Substitutions in a minibinder against an SRPBCC family protein

The binder covered a surface of beta strands, with adjoining loops and short helical stretches, on an SRPBCC family protein from Actinomycetes. Exposed backbone and small nonpolar side chains made up much of this patch. All structures and effects described here are computed predictions, plausible but untested by experiment.

Target sequence: MAEFEREREMPAPAEQVFAVAADVDRLNRWLPGMITVHPAEPPGLDVDVHDPDGDREAPGVLGARRDQLRLEWGRRGSGDYTGWLQVSSAERGTSYATLHLSFHGDQPANHGGHPAEEVERRLGEALDQLAELVAAG

Starting binder, 64 residues: MRWYYVEFPDGDSLLAPAEDKEEAVEKYEEWKGEDLSEEEKEELLEFIEKKAEELEEQFRRRNQ

Folding the sequences together gives this model.
Amino acid sequence: MAEFEREREMPAPAEQVFAVAADVDRLNRWLPGMITVHPAEPPGLDVDVHDPDGDREAPGVLGARRDQLRLEWGRRGSGDYTGWLQVSSAERGTSYATLHLSFHGDQPANHGGHPAEEVERRLGEALDQLAELVAAG
Amino acid sequence: MRWYYVEFPDGDSLLAPAEDKEEAVEKYEEWKGEDLSEEEKEELLEFIEKKAEELEEQFRRRNQ
């Protein structure tokens, strides 16, 4: 099992950052390597939950708990990976967002090297995109 | 399999695969750990429909 985690300061209060992160309309902008959402025949949606290592697995769910400022997702069944975002307040109207992935199966990222470096890069990119959305909004 | 976005006014939400919106509300119930009244379930069904319409409109705008 390997865990990957990155934290970034956000240019807005925690509640605003969480609202942006949890907005299903904006997941495609900041999490496209992990989750993408497209309209389908209403009221249904087409959702892909991507394995960062490219494998296909049964989809889990994406849950947002506003009182905790926490968003969780992953693949259910095997427990192959768990992702979450946690937002917390900082000083002067700013906040921190922490993005986490845990791999519980025998994914390539559990063995280090280029796959693990790719996961680290994707975490940083996602947080950068979230910060851009927050600043624009 | 289709997915449904279940959102309640308290700000909690669940995006989940389901056969239909009624099953999605059942999954929301299970995830929340609460038994919901029939009135609360009807409110969730309305929010599912409303959000889906909002998303469809955003997709249309991006394609114009």

The binder's first strand formed a backbone hydrogen bond from Trp3 to target Leu45, and its second paired Ser13 and Leu15 with target Ala64 and Leu62. Its first helix laid Trp31 over target Gly63, Ala64 and Arg65, while its second ran past target Pro43, Val24 and Pro39. Each mutant was made from the running best, initially this design, and compared with it.

The first mutant was D12F/E49K. Asp12 had hydrogen-bonded to the backbone of target Arg66, close to the like-charged Asp67, and Glu49 had rested on target Pro43. The pair was expected to reduce affinity sharply. No reliable pose emerged, though phenylalanine's inability to make a side-chain hydrogen bond may have contributed.

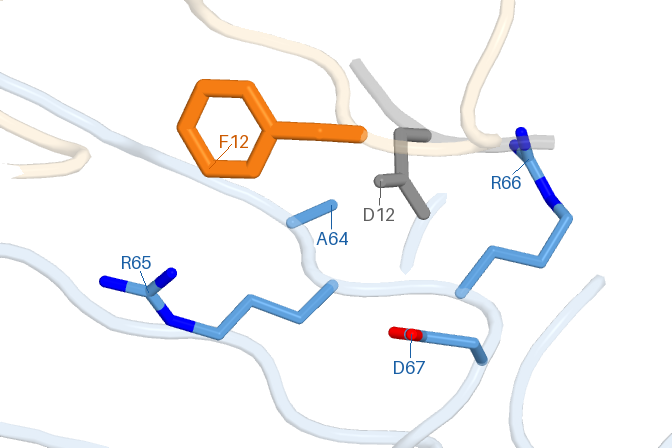
D12F is shown near target Ala64, Arg65, Arg66 and Asp67, with the old side chain gray, the new one orange and target residues blue. These views use one predicted model apiece and draw its polar contacts as dashes; the discussion ignores those that don't recur across predictions.

In P17Y/A52E, Pro17 had only grazed target Gly60 and Val61, while Ala52 had sat against target Pro43. A large reduction in affinity was predicted, and the binder's placement became uncertain. A longer, charged side chain may have suited the nonpolar proline ring poorly.

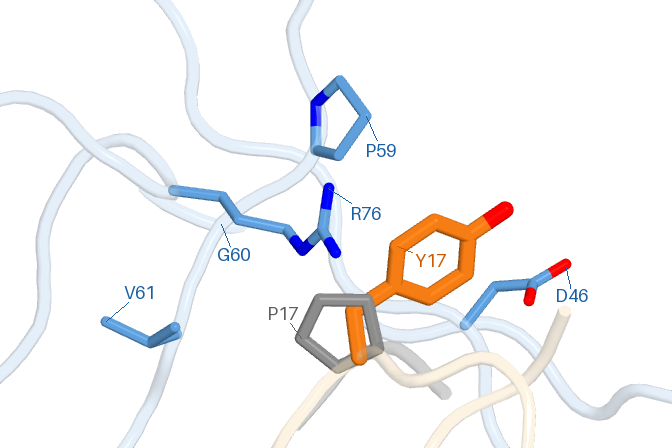
P17Y is shown with target Pro59, Gly60 and Val61.

K51E/F59L replaced Lys51, which had no stable target contact, and Phe59, which lay on target Pro39. Affinity was expected to stay about the same, so the starting design was kept. Glu51 stayed unengaged, while Leu59 reached target Asp25, Val37 and Pro39. A wider set of contacts did not ensure a better design.

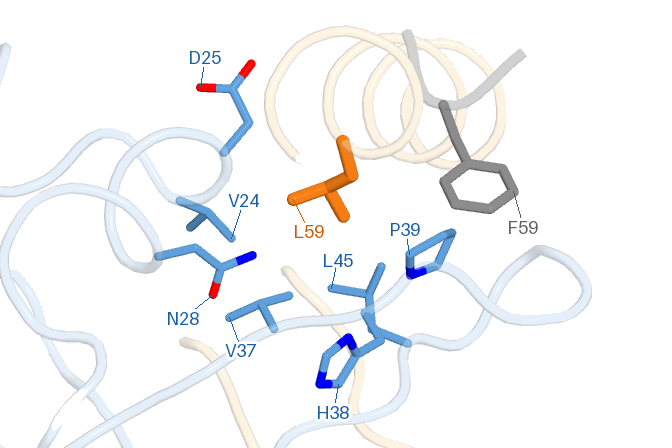
F59L is shown near target Asp25, Val37 and Pro39, with the old binder overlaid on the new pose.

Y4L/K51H changed the same lysine along with Tyr4, which had covered target Pro43 and Gly44. This mutant was expected to reduce affinity, and its pose could not be trusted. A flat ring plausibly fits a proline-glycine surface better than branched leucine does.

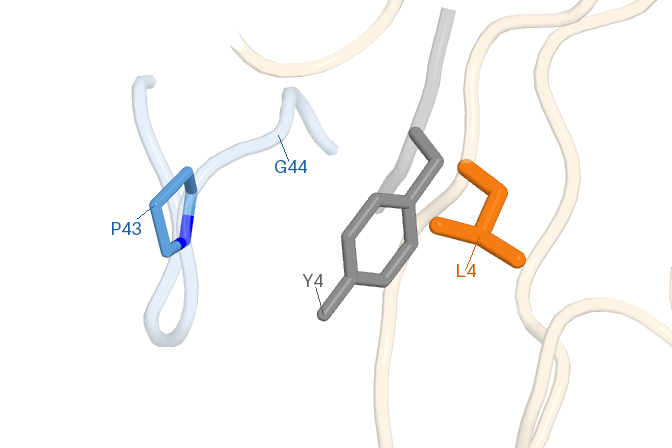
Y4L is shown beside target Pro43 and Gly44.

Next came W3Y/E49I/L55M/Q58E. Besides its backbone bond, Trp3 had touched target Leu45, Val47, Val49, Pro59 and Gly60. Glu49 had met target Pro43, Leu55 had met target Val24, and Gln58 had brushed target Asp25. Together the substitutions were expected to enhance affinity, and the mutant became the running best. Tyr3 kept the backbone bond and contacts with target Leu45, Val47 and Pro59. Ile49 lay on target Pro43, Met55 spanned target Val24, Val37 and Leu45, and Glu58 made no lasting contact. Better nonpolar coverage may have helped, but no single substitution could be credited.

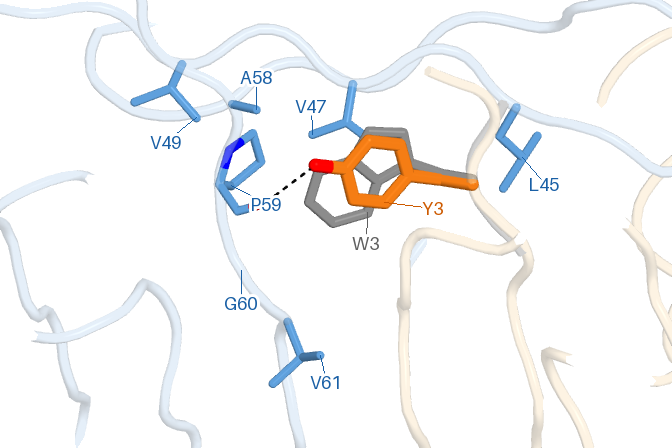
W3Y is shown among target Leu45, Val47, Val49, Pro59 and Gly60.

I49A/F59W altered the residues resting on target Pro43 and Pro39, respectively. Predicted affinity fell. Trp59 still met target Pro39, but Ala49 no longer reached the target, and binder Glu56 lost its contact with that same Pro39. Shortening residue 49 probably removed useful packing.

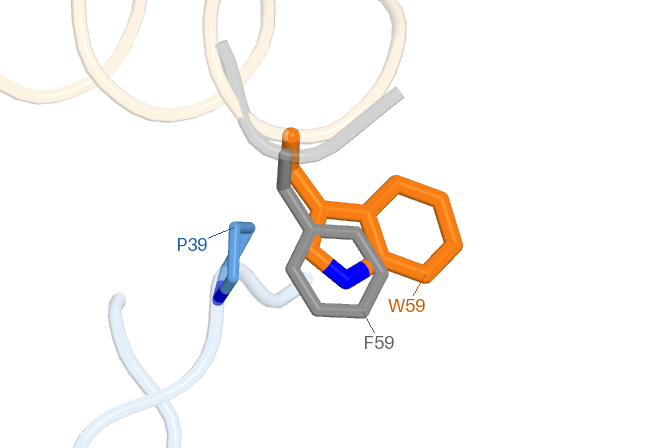
F59W is shown next to target Pro39.

In Y5V/K21S/A52Y/E56T, Tyr5 had touched target Val24, Lys21 had skimmed target Pro43, Ala52 had lain against that proline, and Glu56 had met target Pro39 and Pro42. The combination was expected to reduce affinity. The binder shifted, bringing Val5 to target Leu45 and both Tyr52 and Thr56 to target Pro43, while Ser21 was left without a partner. Added bulk at position 52 may have displaced the helix.

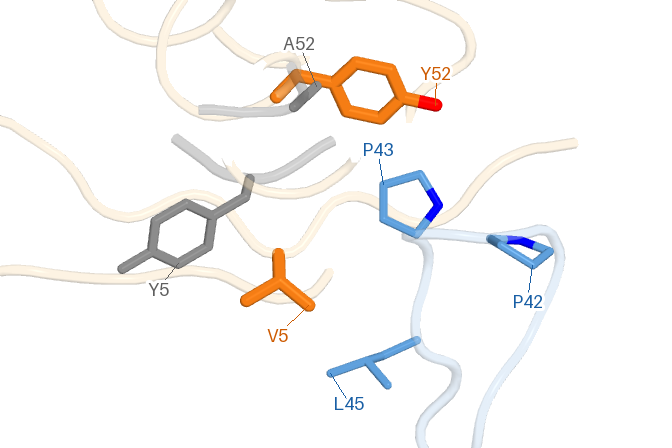
A52Y and Y5V are shown near target Pro42, Pro43 and Leu45, with the old binder overlaid on the new pose.

S13I/W31T replaced Ser13, backbone-paired with target Ala64, and Trp31, which had covered target Gly63 through Arg65 and made a backbone hydrogen bond to the arginine. Affinity was expected to drop steeply. No dependable pose was found. Threonine could hardly replace tryptophan's broad surface, and isoleucine may have crowded the strand pairing.

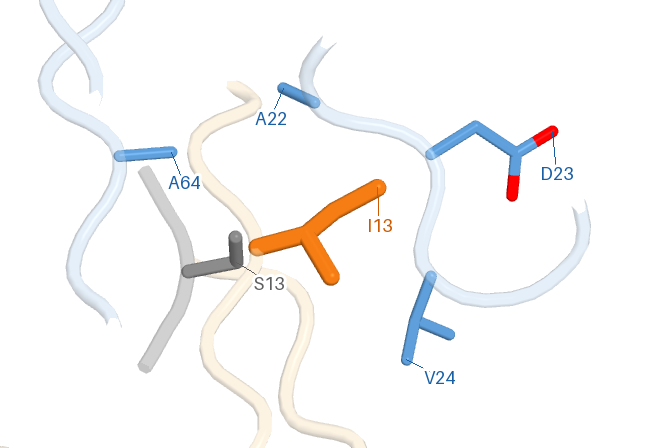
S13I is shown near target Ala22, Val24 and Ala64, with the mutant overlaid on the earlier pose.

R2F/Y5F/K51R/A52V followed. In the running best, Arg2 had touched target Gly44 and formed a salt bridge with target Glu41. Tyr5 and Lys51 had met target Val24, the lysine also pairing with target Asp25, and Ala52 had met target Pro43. These substitutions were expected to reduce affinity. In a shifted pose, Phe2 barely reached the target and Arg51 disengaged, although Phe5 touched target Val24 and Leu45, and Val52 stayed on target Pro43. Losing the salt bridges and the backbone bond from Tyr3 to target Leu45 offered a likely explanation.

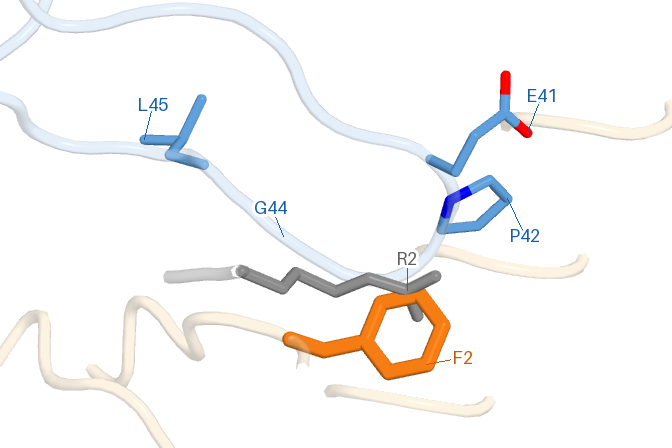
R2F is shown with target Glu41, Pro42 and Gly44.

R2Q/S13D again changed the arginine paired with target Glu41 and the serine paired with target Ala64. A major loss of affinity was predicted, with no convincing pose. Removing a positive charge and adding a negative one probably suited this acidic target poorly.

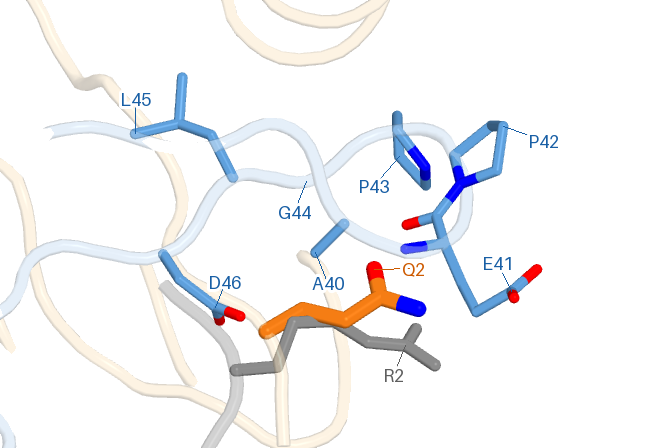
R2Q is shown near target Glu41, Gly44 and Asp46.

Neither residue replaced in F8E/D35K, one in the first strand and one in a loop, had made lasting target contact. The mutant was expected to enhance affinity and became the running best. The new residues also stayed clear of the target, though binder Tyr5 gained a hydrogen bond to the backbone of target Ala22. Any benefit was presumably indirect.

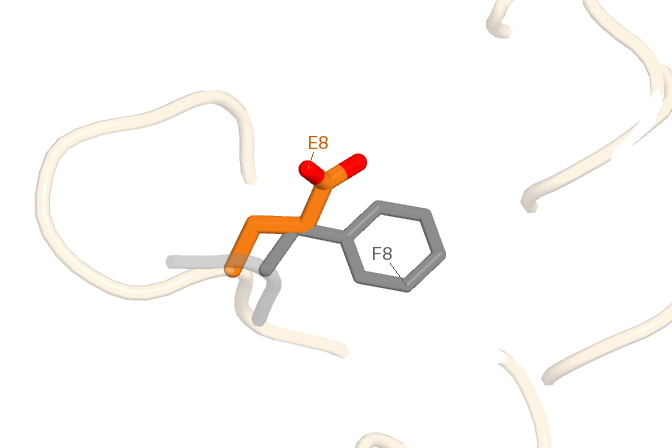
F8E is shown, with no target residue near enough to draw.

P17L replaced only the second-strand proline that grazed target Gly60 and Val61. Predicted affinity rose, and the substitution was carried forward. Leu17 made a backbone hydrogen bond with target Gly60, and binder Leu15 traded target Val47 for Val37, while Tyr5 lost its new bond. Unlike proline, leucine has a backbone NH, which may have helped extend the strand pairing.

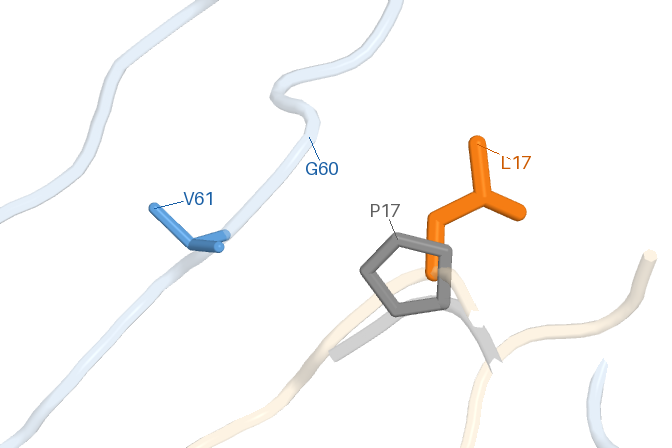
P17L is shown beside target Gly60 and Val61.

A52L enlarged the alanine facing target Pro43. On its own, it was expected to reduce affinity greatly. Leu52 made no stable target contact, and binder Arg2 lost its hold on target Ala40, Gly44 and Asp46. The space beside the proline seemed to admit only a small side chain, consistent with the earlier mutants carrying glutamate, tyrosine or valine there.

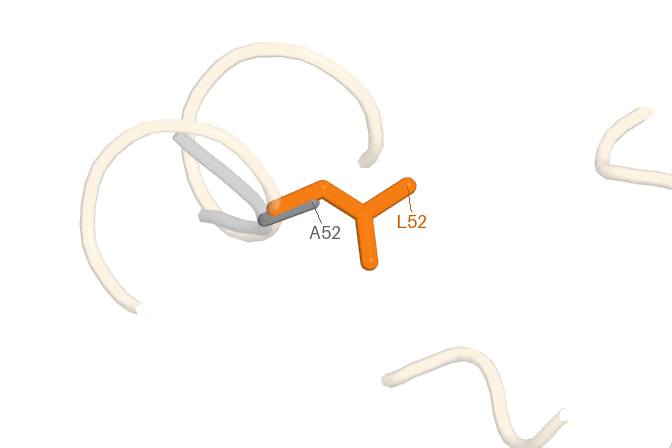
A52L is shown with the old binder overlaid on the new pose and no target residue close enough to draw.

E7K/F59W changed Glu7, which had no regular target partner, and Phe59, by then touching target His38 and Pro39. No real change in affinity was expected, and the mutant was set aside. Lys7 remained free, and Trp59 touched only the proline. Its tolerance here suggested that I49A had caused the earlier decline.

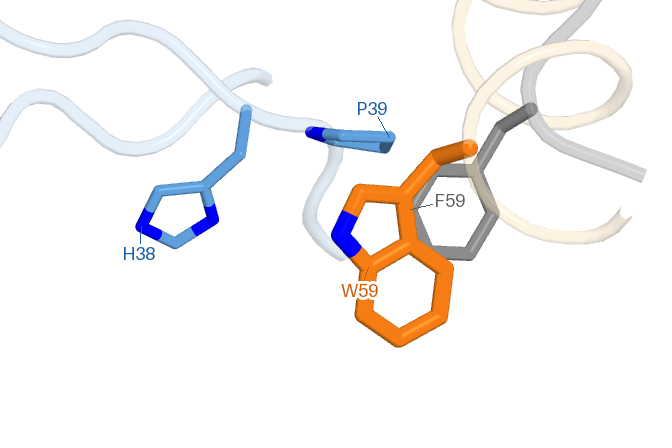
F59W is shown near target His38 and Pro39.

A16M/F59W combined the same replacement of Phe59 with one of Ala16, which had brushed target Gly60 and Val61. This pair was expected to enhance affinity and became the running best. Met16 only grazed target Gly60, while Trp59 covered target His38 and Pro39. Binder Arg2 regained its salt bridge with target Glu41, and Leu14 its contact with target Val61. Since tryptophan had not improved earlier mutants, methionine or the combination may have settled the interface.

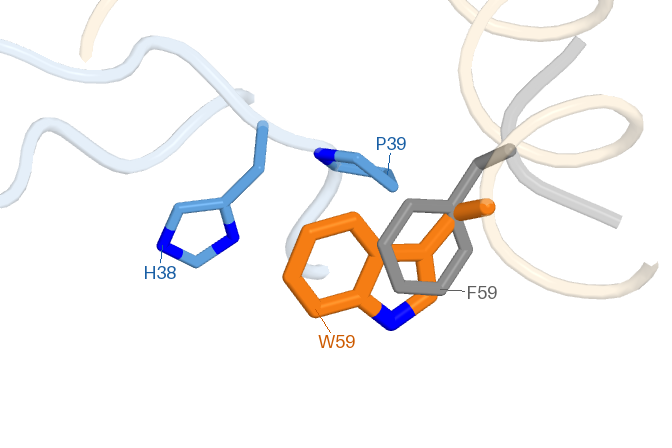
F59W is shown with target His38 and Pro39.

L17Y replaced a leucine that by now only skimmed target Gly60. It was expected to reduce affinity. Tyr17 barely met target Pro59 and Gly60, and binder Arg2, Tyr3 and Leu15 lost contacts. The ring may have disturbed both strands while gaining little itself.

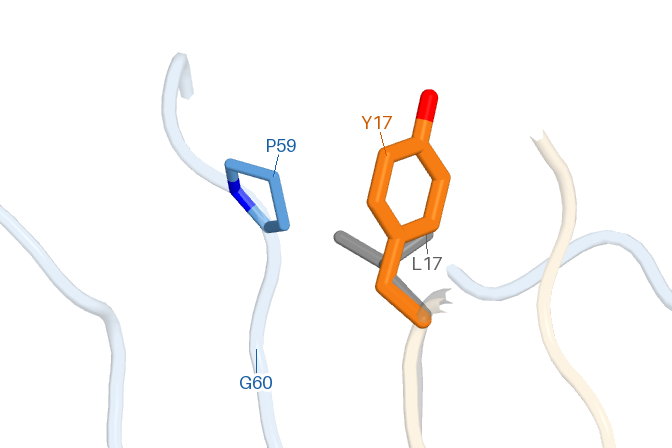
L17Y is shown beside target Pro59 and Gly60.

L14Q put a polar residue where leucine had rested on target Val61. Expected affinity was essentially unchanged, and leucine was retained. Gln14 touched target Val61 and Gly63, while binder Leu15 lost its packing against target Leu62. Position 14 apparently did not require a strictly nonpolar side chain.

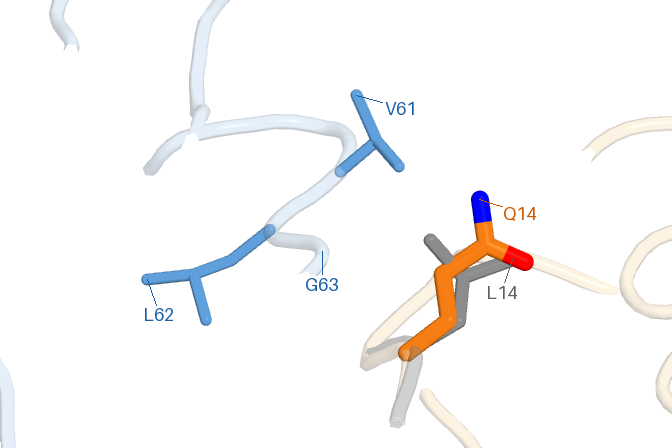
L14Q is shown with target Val61, Leu62 and Gly63.

In Y5L/P9A/K21P/K27L, Tyr5 had touched target Val24 and Lys21 target Pro43, whereas Pro9 and Lys27 had no steady partners. The mutant was expected to reduce affinity severely. The binder moved, Leu27 reached target Val61 and Arg76, and the other new residues made no lasting contact. Binder Arg2 lost its bridge to target Glu41. Losing the tyrosine or placing proline in the first helix could have prompted the shift.

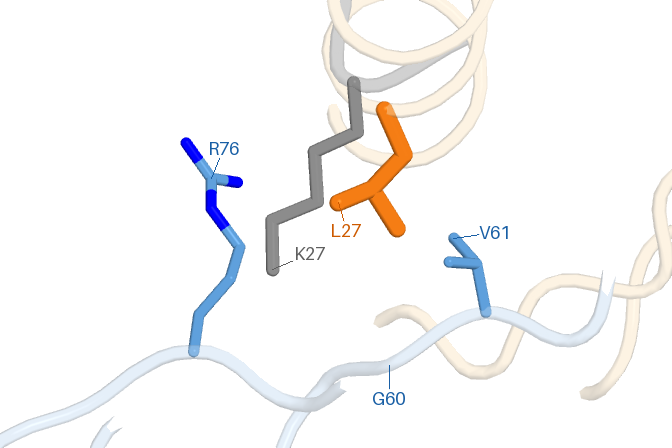
K27L is shown near target Gly60, Val61 and Arg76, with the old binder overlaid on the new pose.

Y3W/L17A replaced Leu17, lightly touching target Gly60, and Tyr3, which had lain along target Leu45 through Val47 and hydrogen-bonded to the backbones of target Leu45 and Pro59. A large fall in affinity was expected. Trp3 kept the bond to target Leu45 but lost that to Pro59, and binder Arg2 lost its bridge to target Asp46. Ala17 made a backbone bond with target Gly60, so that bond alone was evidently insufficient. The missing tyrosine hydroxyl may have mattered.

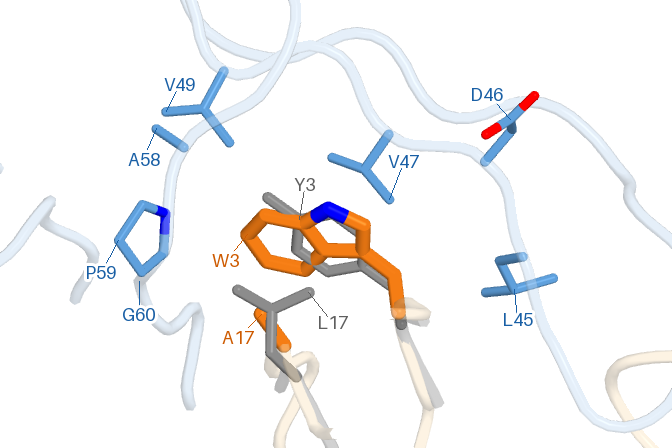
Y3W and L17A are shown among target Leu45, Asp46, Val47, Pro59 and Gly60.

The overall best design carried W3Y/F8E/A16M/P17L/D35K/E49I/L55M/Q58E/F59W. It was expected to enhance affinity greatly over the start, and its interface was predicted with confidence.

Final binder: MRYYYVEEPDGDSLLMLAEDKEEAVEKYEEWKGEKLSEEEKEELLEFIIKKAEEMEEEWRRRNQ

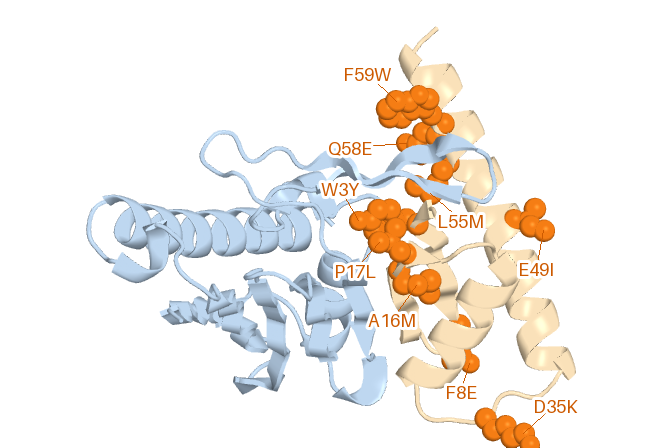
The final complex is shown with the target pale blue, the binder pale orange and side chains differing from the start as orange spheres.

On this target, the predictions favored backbone pairing from binder positions 3, 13 and 15 to target Leu45, Ala64 and Leu62. Around that frame, they favored arginine at 2 for target Glu41 and Asp46, tyrosines at 3 through 5, a hydrogen-bonding side chain at 12, serine at 13, leucine at 15 and 17, and a broad aromatic ring at 31. Along the second helix, they favored isoleucine at 49 and tiny alanine at 52 against target Pro43, methionine at 55 over target Val37 and Leu45, and a nonpolar residue at 59 for target Pro39. Many of these preferences rested on grouped substitutions or on contacts alone.

The clearest changes to avoid were added bulk at 52 and proline or tyrosine at 17, each supported by a single-substitution comparison. Removing the charge at 2 or shrinking the aromatic residues at 4, 5 and 31 also accompanied losses in predicted affinity.